# Fitting a minibinder to the helices of a type III secretion protein

A single tyrosine stands out on the helical surface of this target, a type III secretion protein from Erwiniaceae. Its ring lies at one end of the binding site, flanked by acidic side chains. From there the site runs along a strip of leucine, alanine and valine, bordered by charged and polar residues.

The target sequence, which may be one domain of the protein: MLNNLSVVIRRIDQRVVSKESALQTVQHRTRHIQAEITAGDQQRDLLLRHLSSLVIAGSTSLEAILENKARQGSLQRKVAEMELLLADKHYQLEQQSQQQASLKAERNKLQRKSEKMTAHLRQRQQHQVQCRQRQHESETEEQLNWQR

The starting design, a 73-residue minibinder: SEKLNKRQAKYFVFRMKSEINFILENSLPGLSKKEKKEIAKELVKITKKAAKSGDRDILAELVIKIIKILFSL

Predicted complex (target, then binder):
């Protein structure tokens, strides 16, 4: 009976370790997505600065005006693509946050179950020790009485 | 083309709101506080309407339009 209870507790603790490992993976993915957002924001800022410089630039010929407008259009499209990509990255962060919350809840439930079962196991072990102690004391008392 | 779900559209609106305010504050300092607030309000309203479609091509063209409007001020 004690061996079976110890095996169950050990299995629950292994599941807690599994949830801790999954949480570390989610945390790593979260940091990666945050870094991608930071890099994307920096790239967008560069694109907007380049666009601003083209808007301010004076042009001296029709060819220069047309080339400038083509460059502006290209930058505007790149900014639009970046904004959609970054919106998707923010959605990915929300998904990671939800997964983290679910894993924490599962781990906490398993931890409470393990603590409860561990307390029960210790109570049964203490009872066994007390029974062995009383049996030993009774056997010693009989032996002493017999030898007198 | 790929469509955005409601949550992706929410984050698109969030990002565009931040972008609009950033450009108004850092690229258009000559506008009054009241003018910036009214411009931002109207552009965000347009963004929210377009985001309901979830169509990536429509949203890309919206970003281009908003950038053109802001840099024409």
């Amino acid at each position: 009976m004690l061996n079976n209870l110890s095996v169950v507790i050990r299995r629950i603790d292994q599941r807690v370790v599994s949830k801790e490992s999954a949480l570390q993976t989610v945390q790593h993915r979260t940091r990666h997505i945050q870094a991608e957002i930071t890099a994307g924001d920096q790239q967008r800022d560069l694109l907007l600065r380049h666009l601003s410089s083209l808007v301010i630039a004076g042009s001296t010929s029709l060819e220069a005006i047309l080339e400038n407008k083509a460059r502006q259009g290209s930058l505007q499209r790149k900014v639009a693509e970046m904004e959609l990509l970054l919106a998707d990255k923010h959605y990915q962060l929300e998904q990671q946050s939800q997964q983290q919350a679910s894993l924490k809840a599962e781990r906490n439930k398993l931890q409470r179950k393990s603590e409860k079962m561990t307390a029960h196991l210790r109570q049964r072990q203490q009872h066994q020790v007390q029974c062995r102690q009383r049996q030993h004391e009774s056997e010693t008392e009989e032996q002493l009485n017999w030898q007198r | 083309s790929e469509k955005l779900n409601k949550r992706q559209a929410k984050y698109f609106v969030f990002r565009m709101k931040s972008e609009i305010n950033f450009i108004l504050e850092n690229s258009l300092p000559g506008l009054s506080k009241k003018e910036k607030k009214e411009i931002a309000k109207e552009l965000v309203k347009i963004t929210k309407k377009a985001a309901k479609s979830g169509d990536r091509d429509i949203l890309a063209e919206l970003v281009i339009k908003i950038i053109k409007i802001l840099f024409s001020l």

The binder's first helix meets that tyrosine, target Y91, with R7, Q8 and Y11, then continues past target L84, E83, R44 and L48. Its third helix covers target Q76, V79 and A80 and reaches as far as L51 and V55.

In each round, a script makes one or two edits to the best design so far. All structures here are computed, so every effect on binding is a prediction rather than a measurement.

## The third helix and the N-terminal loop

Round 1 tests V63->L with I64->Y. The predicted verdict is a large loss. In the starting design, binder V63 rests on target V79 and A80, while binder I64 lies against target Q76 and R77. After the edits, the binder cannot be placed reliably on the target. Both new side chains are larger, so crowding is plausible, but neither edit can be singled out.

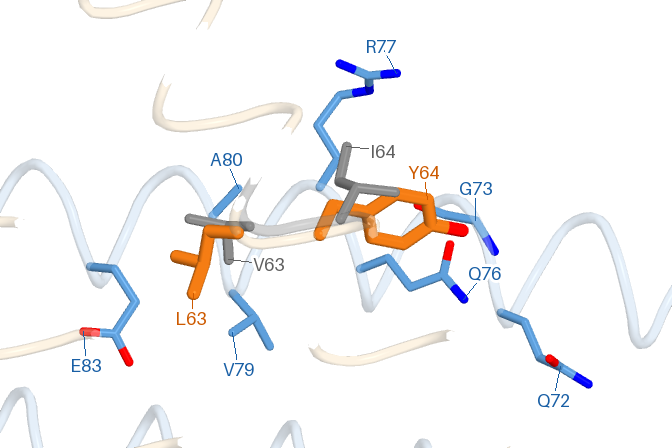
V63->L and I64->Y laid onto the earlier pose near target Q76, R77, V79 and A80, with old side chains gray, new ones orange and target residues blue. Each close-up shows one of several predicted models, with close polar atoms joined by dashes; the text follows the consensus of the predictions, so the two can differ.

When you put E61->Y into the binder in round 2, predicted affinity falls sharply. Binder E61, on the third helix, has no steady contact with the target, yet the tyrosine variant has no convincing bound arrangement. The contacts do not explain this loss.

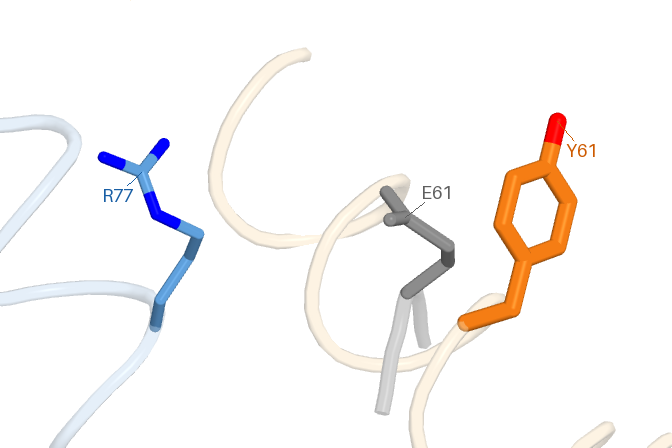
Binder edit E61->Y, shown with target R77.

In round 3, modelled binding after L4->A is far weaker. Binder L4 sits in a loop and only grazes target L84, but with alanine there the binder's placement becomes uncertain. The leucine may shelter the edge of the hydrophobic interface, although so light a contact is thin evidence. The starting design remains the best so far.

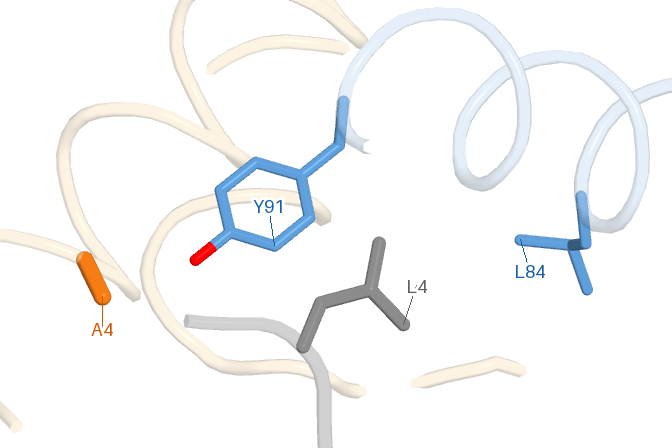
Binder edit L4->A laid onto the earlier pose, with target L84 and Y91.

## The middle of the first helix

With R15->N and K49->E introduced in round 4, the binder's predicted affinity rises. Binder R15 forms salt bridges with target D41 and E83 and leans on L86 and H90, but it also brings its positive charge close to target R44. The shorter, neutral asparagine only brushes target R44, E83, L86, A87 and H90, while binder F12 and V63 gain packing against E83. Binder position 49, on the second helix, has no steady target contact before or after.

Relief from charge repulsion may outweigh the lost salt bridges, though the credit belongs to the pair of edits. Both are carried forward.

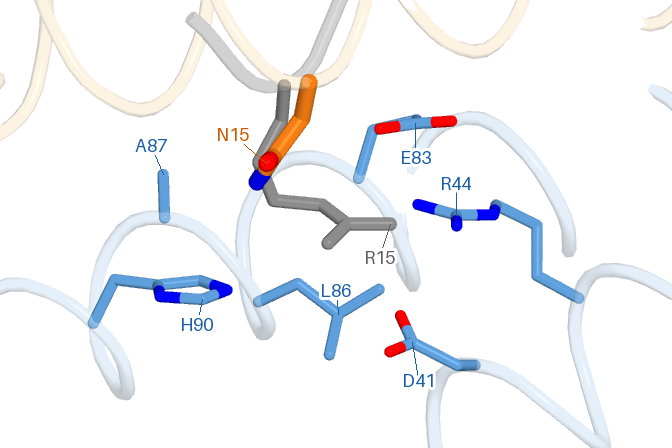
Binder edit R15->N among target D41, R44, E83, L86, A87 and H90.

## Around target Q76 and L48

Round 5 tests K68->Q, and the computed verdict is neutral. On the binder's third helix, K68 lies against target Q76. Glutamine keeps that contact and adds a hydrogen bond. Such a bond may earn little because both partners could otherwise bond to water. K68 stays.

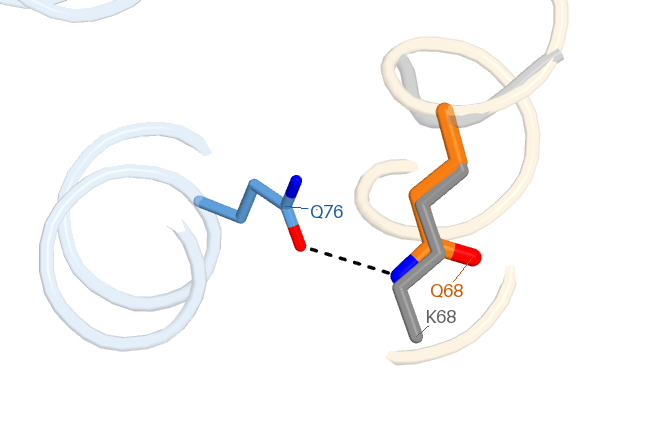
Binder edit K68->Q beside target Q76.

When you put I23->L into the binder in round 6, predicted affinity holds. Binder I23, on the first helix, sits against target L48, and leucine touches it more lightly. Keeping a hydrophobic side chain of the same size seems to be enough, but the edit is not adopted.

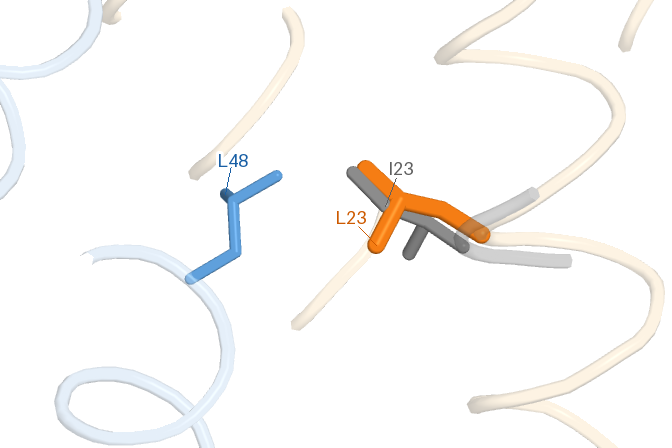
Binder edit I23->L beside target L48.

Binding after I23->E, in round 7, is predicted to be far weaker. Where isoleucine meets target L48, the binder now offers a carboxylate, and no dependable complex emerges. Together with the leucine result, this suggests that the position needs a nonpolar side chain: a charge pressed against leucine loses its water and gets no partner in return.

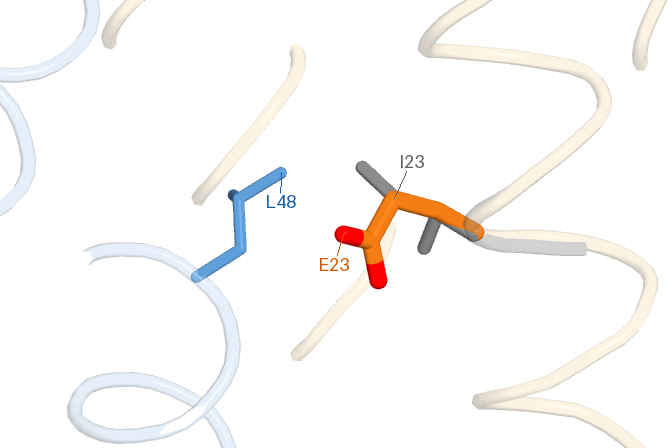
Binder edit I23->E laid onto the earlier pose, with target L48.

## Along the first helix

With R7->H introduced in round 8, modelled affinity holds steady. Binder R7 lies against target Y91 and forms a salt bridge with target E94. Histidine keeps the tyrosine contact and gives up the bridge, which therefore looks dispensable. The best design so far retains R7.

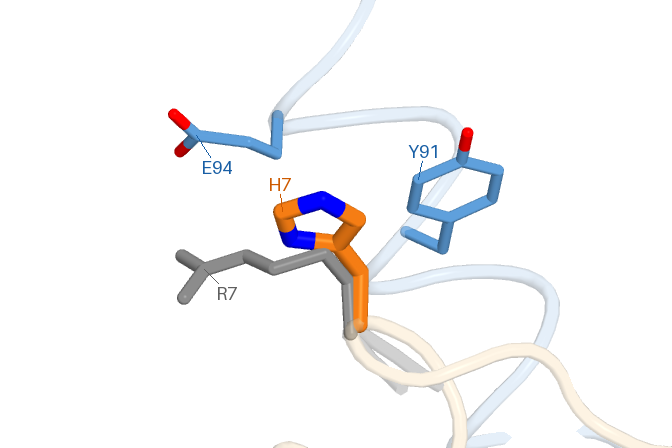
Binder edit R7->H with target Y91 and E94.

Round 9 pairs R7->H with E19->Y. The predicted verdict is a large loss. Binder E19 packs and forms a salt bridge with target R44, while sitting near the like charge of target E83. The double variant has no trustworthy pose from which to read new contacts. Since R7->H alone is neutral, suspicion falls on E19->Y, whose rigid ring may fit poorly between the target's side chains.

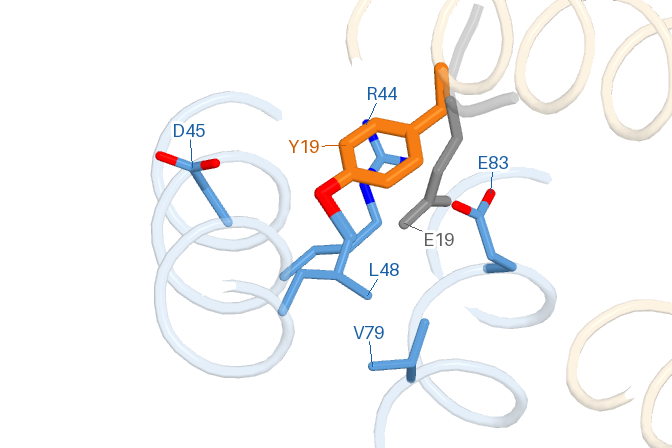
Binder edit E19->Y with target R44, D45, L48, V79 and E83.

## The contact face of the third helix

When you put V63->F and K68->Q into the binder in round 10, predicted affinity drops steeply. Beforehand, binder V63 nestles against target V79, A80 and E83, and binder K68 against target Q76. Afterwards, the binder has no well-defined position. K68->Q is tolerated alone, which points to the phenylalanine. Both variants that enlarge position 63 fare badly, consistent with a space suited to valine.

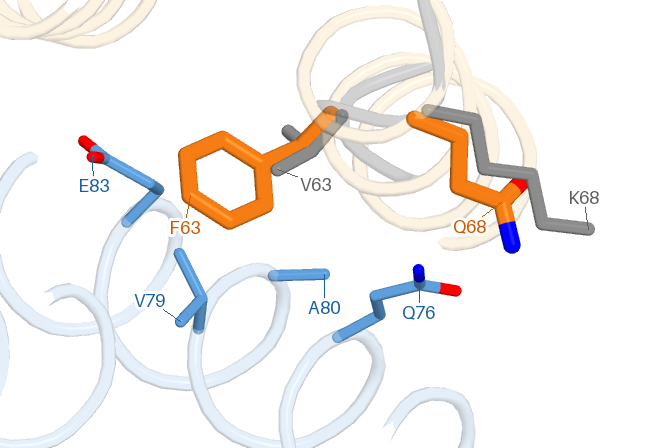
Binder edits V63->F and K68->Q laid onto the earlier pose, with target Q76, V79, A80 and E83.

In round 11, computed binding after F71->H is about the same. Binder F71 covers target L51, S52 and V55. Histidine still reaches L51 and V55, though the S52 contact goes, as does the packing of binder I23 on target L48. A smaller, more polar ring apparently serves at this end of the site. F71 is retained.

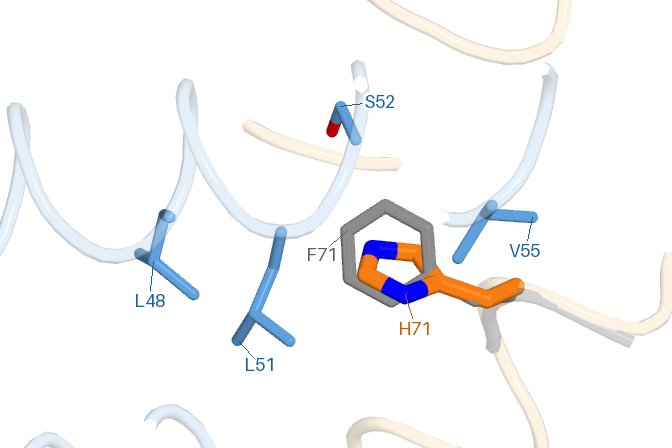
Binder edit F71->H with target L48, L51, S52 and V55.

With L59->R introduced in round 12, expected affinity falls a long way. Binder L59 meets target L84 in the starting complex, and the arginine variant cannot be docked with confidence. A long, charged side chain is probably a poor substitute in a contact between leucines.

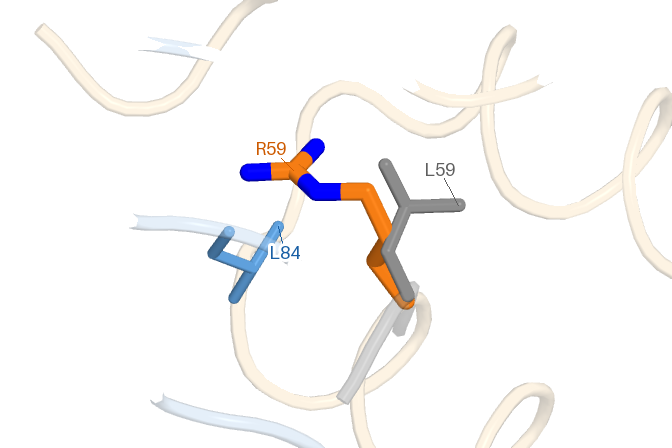
Binder edit L59->R laid onto the earlier pose, with target L84.

## From target Y91 to R44

Round 13 tests R7->S with K68->R, and the predicted verdict is neutral. The binder's new serine still touches target Y91 and replaces the salt bridge to target E94 with a hydrogen bond. Its new arginine keeps the packing on target Q76 and adds a hydrogen bond there. Both positions seem to accept varied polar side chains, and neither edit is kept.

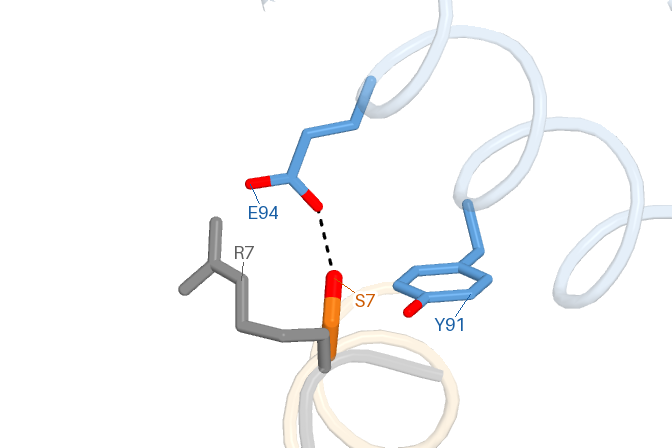
Binder edit R7->S with target Y91 and E94.

When you put F12->Y into the binder in round 14, modelled affinity falls sharply. Binder F12 presses against target E83 and L84, whereas the tyrosine variant lacks a credible bound pose. The only addition is a hydroxyl group, which may find neither room nor a hydrogen-bonding partner there.

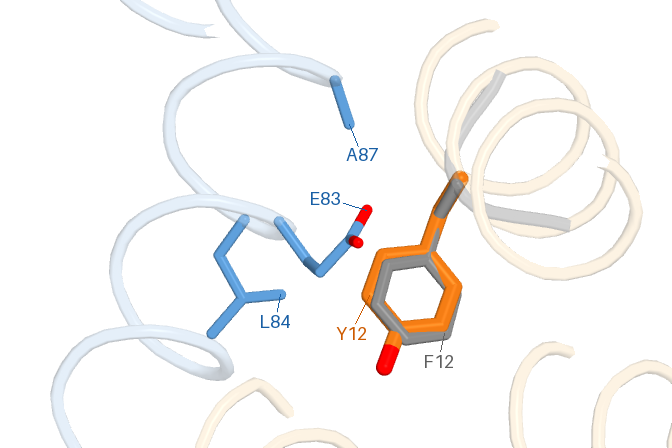
Binder edit F12->Y laid onto the earlier pose, with target E83, L84 and A87.

Binding after E19->M, in round 15, is predicted to be stronger. Methionine gives up the glutamate's salt bridge with target R44, but still packs against that residue and now also against target L48 and E83. One helical turn along, binder F22 gains contact with target D45, L48 and R49.

The likely benefit is better packing together with the removal of a negative charge beside target E83. Tyrosine also removes that charge in round 9, so shape seems to matter too: a slim, flexible methionine may settle where a ring cannot. E19->M joins the best design so far.

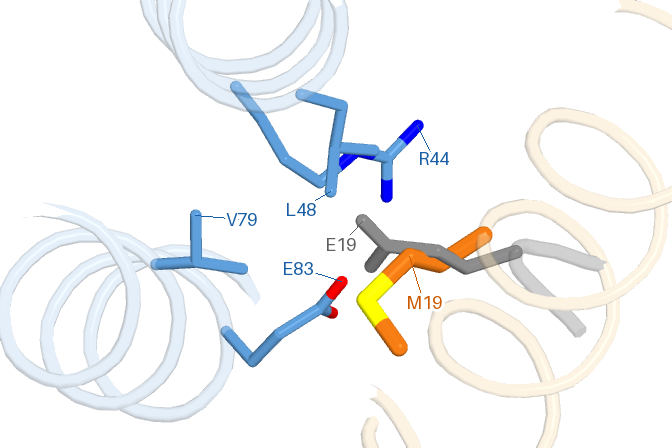
Binder edit E19->M among target R44, L48, V79 and E83.

## The second helix and the tyrosine end of the site

With K33->E introduced in round 16, predicted affinity holds steady. This position on the binder's second helix makes no lasting target contact with either side chain, which may be why reversing its charge matters little. K33 stays.

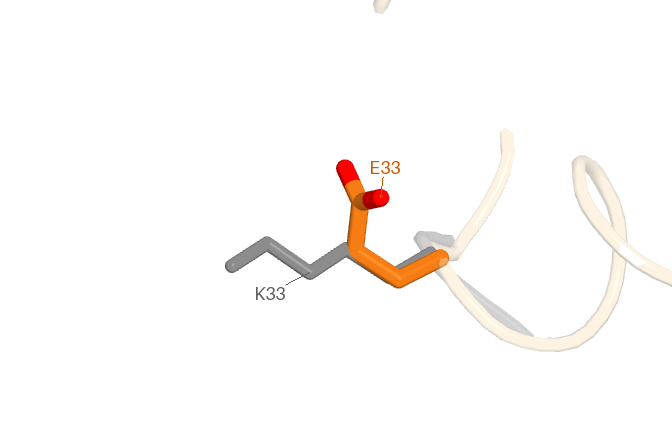
Binder edit K33->E, with no target residue close enough to draw.

Round 17 tests R7->K. The computed verdict is neutral. Lysine preserves the packing on target Y91 and the salt bridge with target E94, and also rests against E94. One long, positive side chain appears to stand in for another, and the edit is not carried forward.

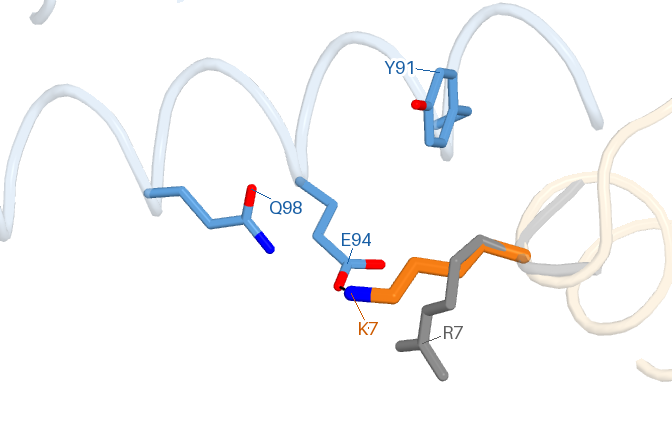
Binder edit R7->K with target Y91, E94 and Q98.

## The whole interface

The best design overall carries R15->N, K49->E and E19->M. It is predicted to bind far better than the starting design, and its interface is modelled with confidence.

Its sequence: SEKLNKRQAKYFVFNMKSMINFILENSLPGLSKKEKKEIAKELVKITKEAAKSGDRDILAELVIKIIKILFSL

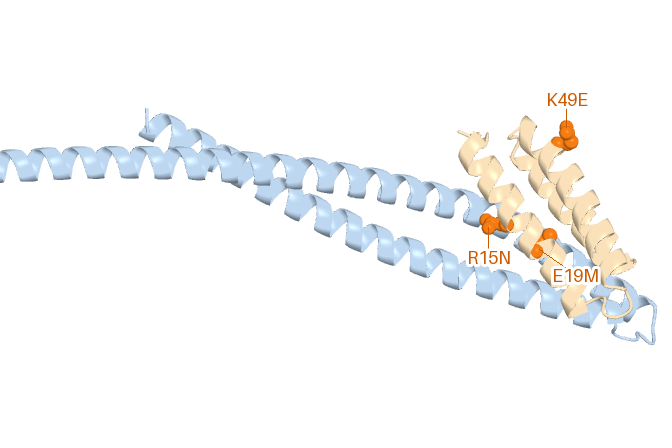
The final complex, with the target pale blue, the binder pale orange and the side chains from R15->N, K49->E and E19->M as orange spheres.

The predictions favor a binder with a closely fitted, nonpolar center. That means phenylalanine at binder position 12 against target E83 and L84, valine at 63 over target V79 and A80, and leucines at 4 and 59 near target L84. Around target L48, they favor flexible M19, aromatic F22 and isoleucine or leucine at 23. Where target R44 and E83 put opposite charges close together, the preferred designs offer uncharged residues, although N15 is only tested alongside E49.

At the tyrosine end, binder Q8 and Y11 hold target Y91 and form hydrogen bonds with target D88 and E94 respectively, but neither is varied. Binder positions 7 and 68 accept several polar side chains, and 71 accepts phenylalanine or histidine. The predictions argue against extra bulk at 63, tyrosine at 12, 19 or 61, alanine at 4, and a charge in place of the hydrophobic side chain at 23 or 59.